Substitutions in a minibinder against a HicB family antitoxin

The starting design is a 91-residue minibinder that lays a short strand alongside a strand of its target and rests its third helix on the neighbouring surface. The target is a type II toxin-antitoxin system HicB family antitoxin from Chloroflexota, possibly a single domain of it.

Target sequence: MTQRFAISVALDDYGHLTGSVPALEGCAATGRDMEEMLERLEEEVKLQLTDRGEIDGDIELVGYDIRVV

Starting design: QHVINFNPEGKSPREIAREIEKIAEELLKELKKIGKYNEEARRLERELERIVRESRKAKSREEIRKIVYKFIELVLKLLALLEEAEEEEQQ

Predicted structure:
Amino acid sequence: MTQRFAISVALDDYGHLTGSVPALEGCAATGRDMEEMLERLEEEVKLQLTDRGEIDGDIELVGYDIRVV
Amino acid sequence: QHVINFNPEGKSPREIAREIEKIAEELLKELKKIGKYNEEARRLERELERIVRESRKAKSREEIRKIVYKFIELVLKLLALLEEAEEEEQQ
């Protein structure tokens, strides 16, 4: 089964991309570009779901809230 | 505060390209207000127009995915620039 998570993306003070998953508190990752950030964010999602015993197959990161904070 | 929602999930490359163009048109309107007097705004405007043209040419999901990533990165830069311009007007 595929678990789908919406994400929020922003630039940080250093010009790097930070992605977060609102449905998972504290689930965030940073990367130099979208590919690096998404790779790291997906790993963080897998780790958090595993810790909670909620992992159930494939993960998809979908939908982008693009924001300046 | 600027927030743009963009959801390519479940959409064909053509549908994604249309959404990119729609968002780009709104951003270009805002950029033209400041682009005459701001060299960075003019540069980002040209880049945005280029991404729209590239999105129209994309035929596969892999091609459009790469363009989506570039688009998101560019939108973040554009929103930051627009935020700066609005702050200067309020001073």
């Amino acid at each position: 089964m595929t678990q789908r998570f919406a994400i929020s993306v922003a630039l940080d003070d250093y010009g790097h991309l930070t992605g977060s998953v609102p449905a998972l508190e504290g689930c965030a990752a940073t990367g130099r570009d979208m590919e690096e950030m998404l790779e790291r964010l997906e790993e963080e999602v897998k780790l958090q779901l595993t810790d909670r015993g909620e992992i159930d197959g494939d993960i998809e990161l979908v939908g982008y809230d693009i924001r300046v904070v | 505060q600027h927030v743009i929602n963009f959801n390519p999930e479940g959409k064909s490359p053509r549908e994604i390209a249309r959404e990119i163009e729609k968002i780009a048109e709104e951003l270009l309107k805002e950029l033209k207000k400041i682009g005459k007097y701001n060299e960075e705004a003019r540069r980002l405007e040209r880049e945005l127009e280029r991404i729209v043209r590239e999105s129209r040419k994309a035929k596969s999901r892999e091609e459009i995915r790469k363009i989506v990533y570039k688009f998101i990165e560019l939108v973040l830069k554009l929103l930051a620039l627009l935020e700066e311009a609005e702050e200067e007007e309020q001073q």

Binder His2, Ile4 and Phe6 form backbone hydrogen bonds with target Val68, Ile66 and Tyr64, respectively. The helix meets a largely nonpolar patch that includes target Leu11, Met34 and Ile66. All structures and binding effects here are computed predictions, plausible but unmeasured. Every substitution is made in the binder, on the best design so far, and each variant is compared with that design.

Q: Binder Pro8 rests on target Tyr64, while Glu73 contacts target Leu17, Asp33 and Met34 and hydrogen-bonds to the Met34 backbone. With proline 8 to alanine and glutamate 73 to glutamine, does predicted binding go up, down or stay flat?

A: Down. Ala8 only grazes target Gly63, and Gln73 loses the hydrogen bond and the Asp33 contact. Either substitution could be responsible, despite a new contact between binder Phe6 and target Tyr64.

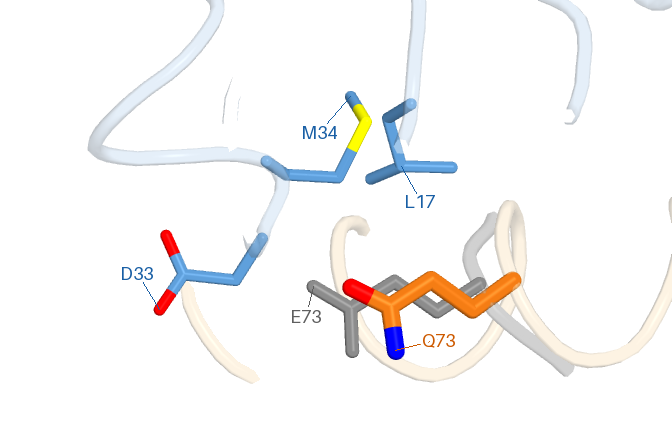
Glutamate 73 to glutamine near target Leu17, Asp33 and Met34, with the old side chain gray, the new one orange and target residues blue. The close-ups each come from a single predicted structure, whose polar contacts are dashed; the description keeps to bonds found in a majority of the models.

Q: Binder Ile72 sits against target Met34, Tyr64 and Ile66. Is the isoleucine 72 to threonine variant predicted to bind more tightly?

A: No, less tightly. Thr72 keeps Met34 and Ile66 but loses Tyr64. A smaller side chain bearing a hydroxyl probably suits this greasy site poorly.

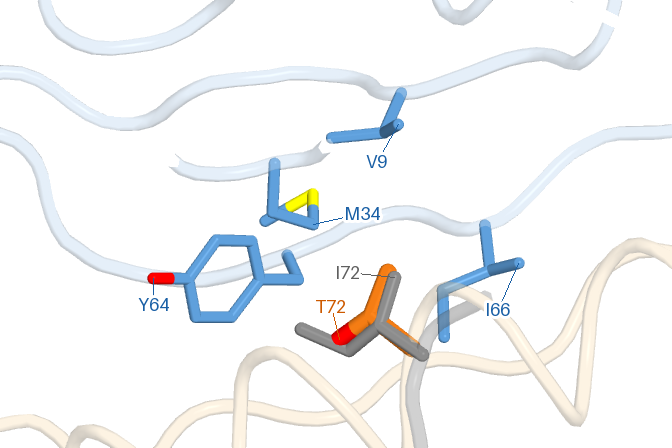
Isoleucine 72 to threonine, with target Val9, Met34, Tyr64 and Ile66.

Q: Binder Asn5 brushes target Tyr64 and Asp65, and Phe6 pairs with the Tyr64 backbone. Are asparagine 5 to tyrosine and phenylalanine 6 to glutamine together expected to enhance or reduce affinity?

A: They are expected to reduce it. Tyr5 makes only light contacts, Gln6 loses the backbone bond, and binder Pro8 and Glu9 come away from target Tyr64 and Val62. The strand pairing seems to loosen, though neither substitution can be singled out.

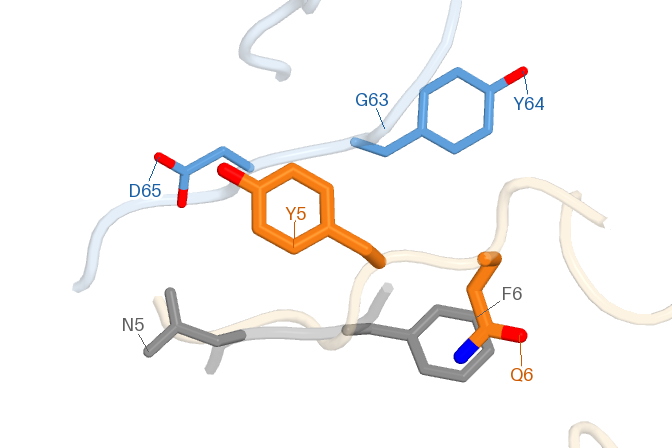
Asparagine 5 to tyrosine and phenylalanine 6 to glutamine near target Gly63, Tyr64 and Asp65, with the old binder laid onto the new pose.

Q: Binder Ala80 just reaches target Val68. Would alanine 80 to tyrosine be predicted to mature affinity?

A: No, predicted affinity stays about flat, and Ala80 is kept. The ring lies against target Leu11 and Val68, but the added contact brings no evident benefit.

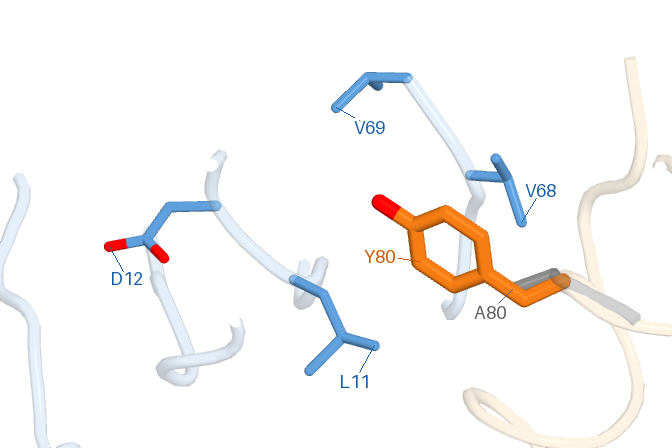
Alanine 80 to tyrosine, with target Leu11, Asp12, Val68 and Val69.

Q: Binder Tyr69 covers target Met34, Glu35 and Leu38. Would the tyrosine 69 to asparagine variant be a stronger or weaker candidate for binding?

A: Weaker, by prediction. Asn69 reaches only Met34. The small amide probably cannot replace a broad ring lying across the target's helix.

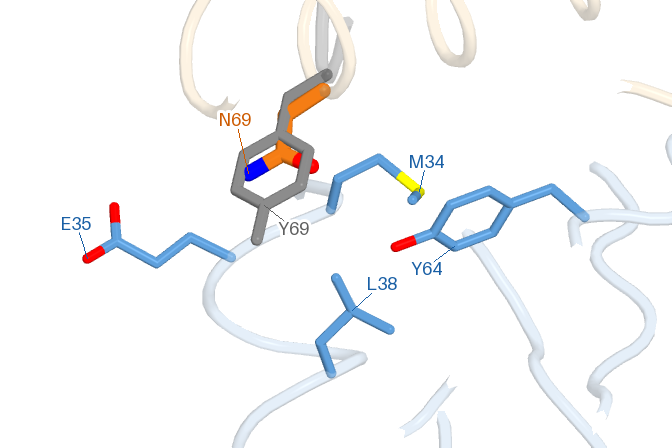
Tyrosine 69 to asparagine, with target Met34, Glu35, Leu38 and Tyr64.

Q: Binder Glu9 forms a salt bridge with target Arg4, touches Val62 and lies near the like-charged Glu60. With glutamate 9 to threonine, does predicted binding go up, down or stay flat?

A: Roughly flat, so Glu9 stays. Thr9 retains only the Val62 contact. Losing an attraction and a repulsion together may cancel out.

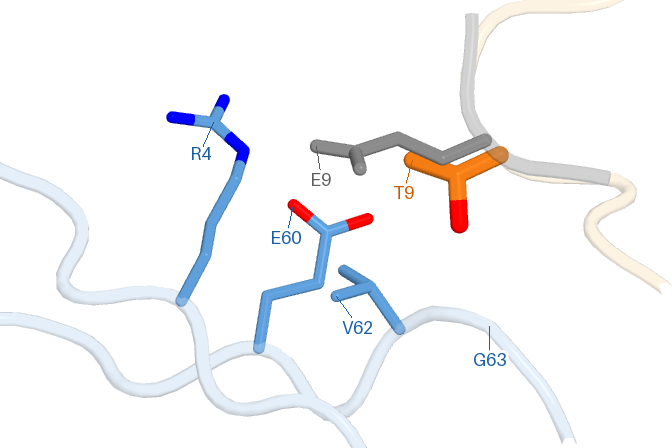
Glutamate 9 to threonine, with target Arg4, Glu60, Val62 and Gly63.

Q: Binder Glu73 bonds to the target's Met34 backbone, and Leu76 nestles among target Val9, Ala10, Leu11 and Ile66. Is a variant with glutamate 73 to leucine and leucine 76 to phenylalanine predicted to bind more tightly?

A: No, far less tightly, and it has no reliable modelled placement. Leucine's side chain cannot hydrogen-bond, and phenylalanine may crowd its site, but their effects cannot be separated.

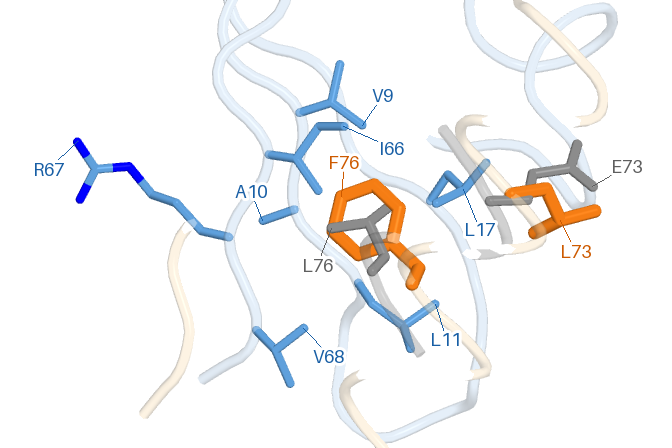
Leucine 76 to phenylalanine and glutamate 73 to leucine, with target Val9, Ala10, Leu11, Leu17 and Ile66.

Q: Binder Glu73 extends past target Leu17 to Asp33 and Met34. Is glutamate 73 to aspartate expected to enhance or reduce affinity?

A: It is expected to reduce it greatly, leaving the binding arrangement uncertain. Aspartate keeps the charge but is one carbon shorter, so it may fall short of the Met34 backbone. Charge alone appears insufficient.

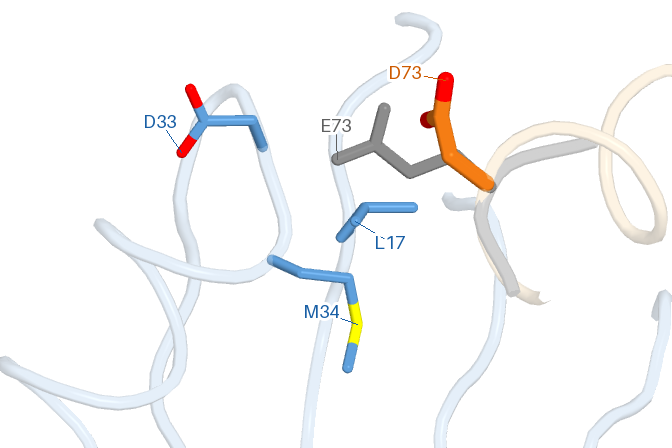
Glutamate 73 to aspartate, with target Leu17, Asp33 and Met34.

Q: Binder Arg65 has no consistent target contact, while Leu76 lies against target Val9, Ala10, Leu11 and Ile66. Would arginine 65 to glutamate with leucine 76 to arginine be predicted to mature affinity?

A: No, predicted affinity erodes sharply, and no dependable complex emerges. Burying a long, charged arginine among nonpolar residues is a plausible cause, although the charge reversal at binder position 65 may contribute.

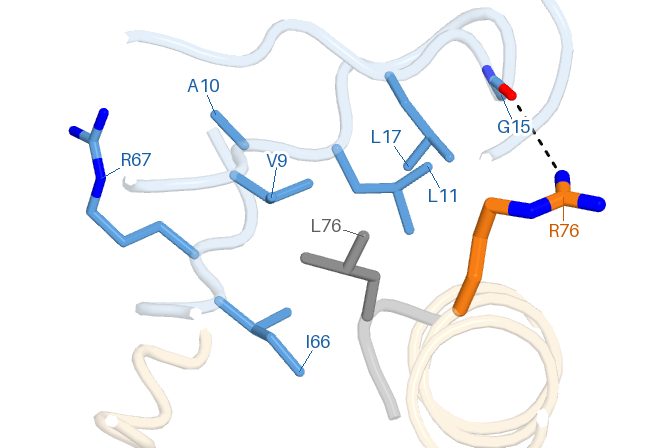
Leucine 76 to arginine, with target Val9, Ala10, Leu11, Leu17 and Ile66.

Q: Binder Gln1 skims target Val68. Would the glutamine 1 to glycine variant be a stronger or weaker candidate for binding?

A: Neither; it is predicted to be about equivalent, and Gln1 remains. Gly1 skims the same residue, suggesting that this terminal side chain adds little.

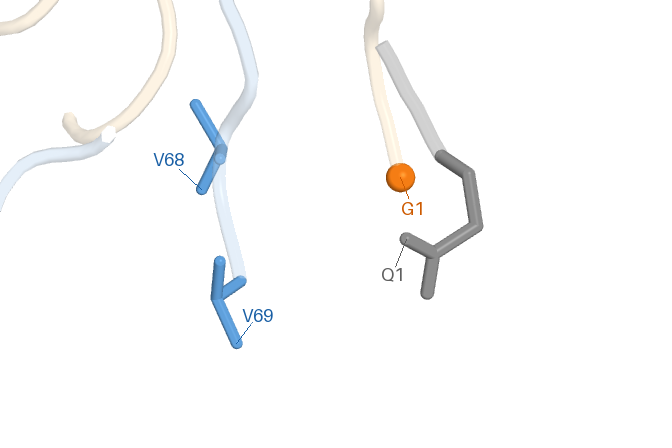
Glutamine 1 to glycine, with target Val68 and Val69.

Q: Binder Glu9 lies by target Arg4, Glu60 and Val62. With glutamate 9 to glycine, does predicted binding go up, down or stay flat?

A: About flat, and the substitution is not kept. Gly9 has only faint contact with Val62. Together with the threonine result, this suggests that the side chain and its salt bridge offer little net benefit.

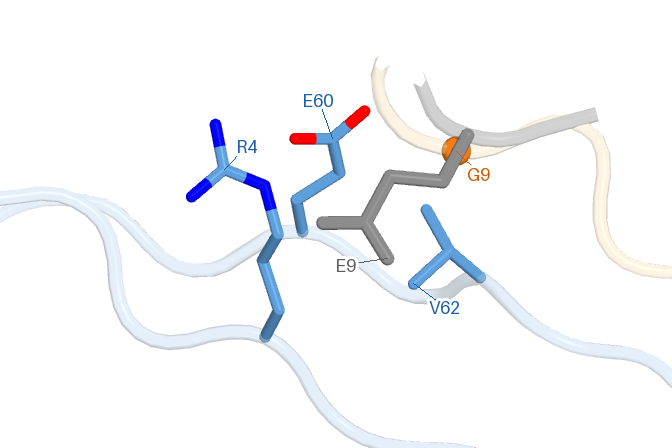
Glutamate 9 to glycine, with target Arg4, Glu60 and Val62.

Q: Binder Tyr69 and Ile72 share target Met34, the former also touching Glu35 and Leu38, the latter Tyr64 and Ile66. Is a variant with tyrosine 69 to alanine and isoleucine 72 to valine predicted to bind more tightly?

A: No, much less tightly, with no trustworthy position on the target. Shrinking both probably strips too much cover from around Met34, consistent with the earlier single substitutions at these positions.

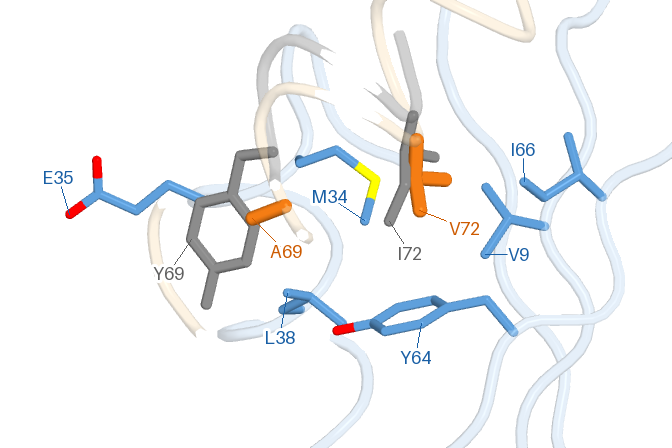
Isoleucine 72 to valine and tyrosine 69 to alanine, with target Met34, Glu35, Leu38, Tyr64 and Ile66.

Q: Binder Asn7 leans on target Gly63, and Ala80 lightly touches target Val68. Are asparagine 7 to arginine and alanine 80 to valine together expected to enhance or reduce affinity?

A: They are expected to enhance it, and both carry forward into the new best design so far. Arg7 only brushes Gly63, and Val80 grazes target Leu11 and Val68. Binder Phe6 now lies against target Tyr64, while binder Glu9 leaves target Arg4 and Glu60 and bonds to the Gly63 backbone. A better-seated strand and loop may explain the gain, but neither substitution is isolated.

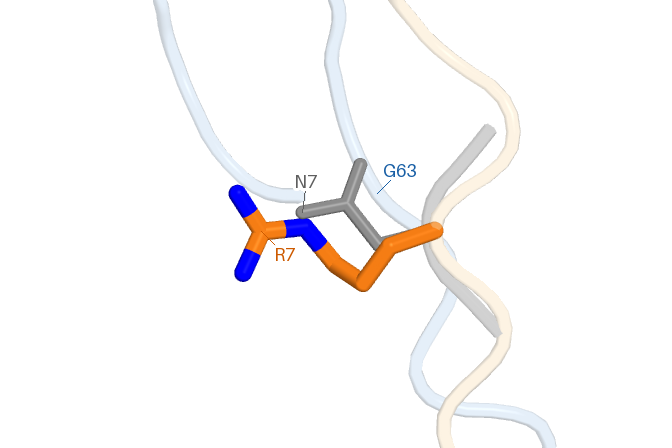
Asparagine 7 to arginine, with target Gly63.

Q: In this updated design, binder Ile72 still meets target Met34, Tyr64 and Ile66. Would isoleucine 72 to threonine be predicted to mature affinity here?

A: No, predicted affinity falls steeply. Thr72 again loses Tyr64. The binder's own Val68 now touches that tyrosine, but binder Leu79 loses target Ile66. Both backgrounds point to a need for nonpolar bulk at position 72.

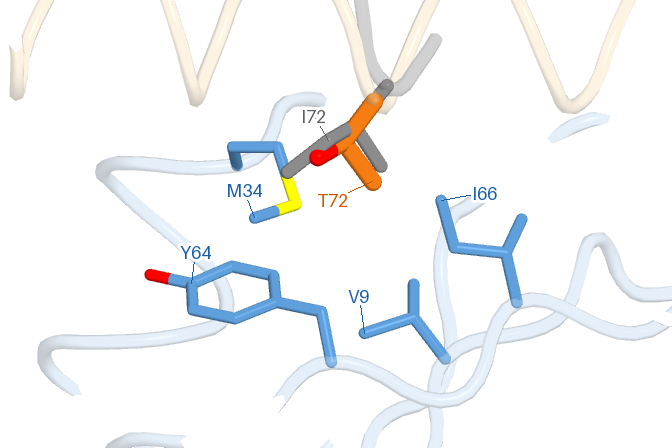
Isoleucine 72 to threonine in the updated design, with target Val9, Met34, Tyr64 and Ile66.

Q: Binder Ile72 and Glu73 both contact target Met34, the latter through a hydrogen bond. Would a variant with isoleucine 72 to glycine and glutamate 73 to alanine be a stronger or weaker candidate for binding?

A: Far weaker, by prediction, and how it would sit is unclear. The pair removes both a nonpolar anchor and a hydrogen-bonding group, and glycine may also destabilize the helix.

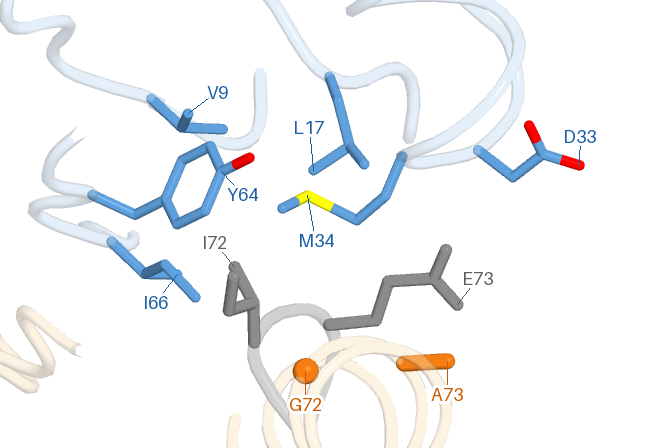
Isoleucine 72 to glycine and glutamate 73 to alanine, with target Leu17, Asp33, Met34, Tyr64 and Ile66.

Q: Binder Pro8 rests on target Tyr64, and Leu79 on target Ile66. With proline 8 to alanine and leucine 79 to glutamine, does predicted binding go up, down or stay flat?

A: Far down, without a convincing modelled complex. Alanine may loosen the loop, and glutamine puts a polar group where leucine met a hydrocarbon side chain. Neither is tested alone.

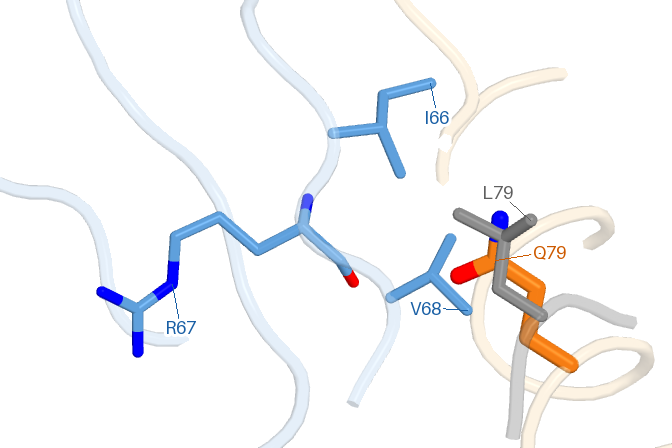
Leucine 79 to glutamine, with target Ile66, Arg67 and Val68.

Q: Binder Val80 makes light contact with target Leu11 and Val68. Is the valine 80 to phenylalanine variant predicted to bind more tightly?

A: No, less tightly. Phe80 settles against Val68 but loses Leu11, while binder Arg7 gains a hydrogen bond to the target's Tyr64 backbone. These contacts do not clearly explain the drop, though tyrosine also brought no gain here.

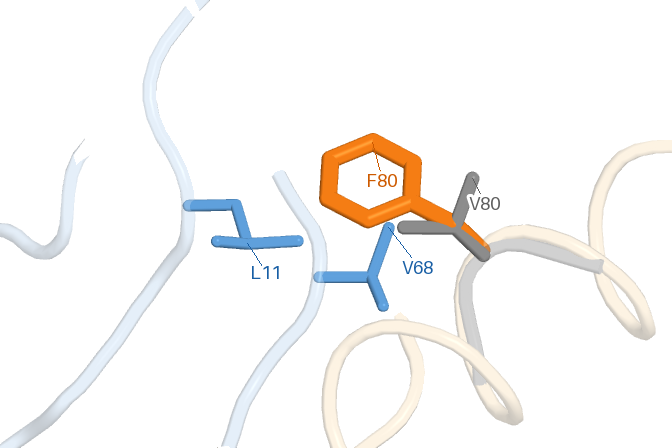
Valine 80 to phenylalanine, with target Leu11 and Val68.

Q: Binder Leu76 presses against target Val9, Ala10, Leu11 and Ile66. Is leucine 76 to alanine expected to enhance or reduce affinity?

A: It is expected to enhance it, and Ala76 is kept. Alanine only brushes target Leu11, Leu17 and Ile66, but binder Ile72 now reaches target Val9, Leu79 reaches target Arg67, and Arg7 bonds to the target's Tyr64 backbone. Less bulk may let the helix settle closer, which also fits the poor results of the variants containing Phe76 or Arg76.

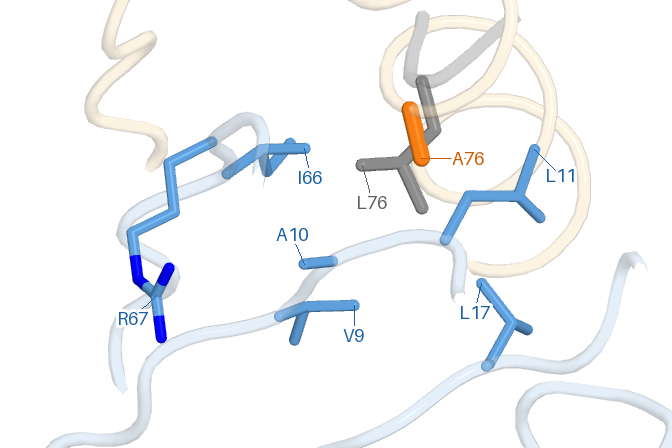
Leucine 76 to alanine, with target Val9, Ala10, Leu11, Leu17, Ile66 and Arg67.

This variant is the best overall. It carries Arg7, Ala76 and Val80, has a confidently modelled interface, and is predicted to bind far better than the starting design.

Final design: QHVINFRPEGKSPREIAREIEKIAEELLKELKKIGKYNEEARRLERELERIVRESRKAKSREEIRKIVYKFIELVAKLLVLLEEAEEEEQQ

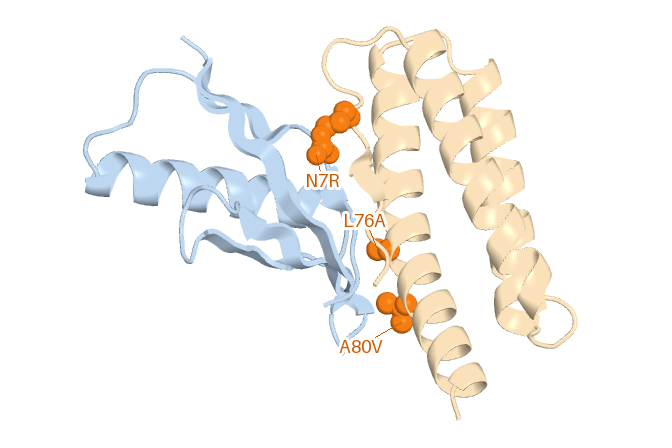
The whole final complex, with the target pale blue, the binder pale orange and the side chains that differ from the start as orange spheres.

For this target, the predictions favor a paired strand beside a closely fitting helix. Binder Ile4 and Phe6 supply backbone bonds to target Ile66 and Tyr64, with Phe6 and Pro8 also resting on Tyr64. In the final model, binder Arg7 and Arg65 form salt bridges with target Asp65 and Glu35, respectively, though their individual value is untested.

On the binder's helix, the predictions favor a broad ring at 69, a full-sized nonpolar side chain at 72, and a glutamate at 73 that can reach the target's Met34 backbone. Position 76 does best with little bulk. Leucine at 79 and valine at 80 appear to suit the neighbouring nonpolar surface, though that evidence comes mostly from paired substitutions. Binder positions 1 and 9 seem tolerant. The predictions argue against disturbing the strand pairing, shortening the side chains around target Met34, placing bulk or charge at 76, and relying on an aromatic ring at 80 for a gain.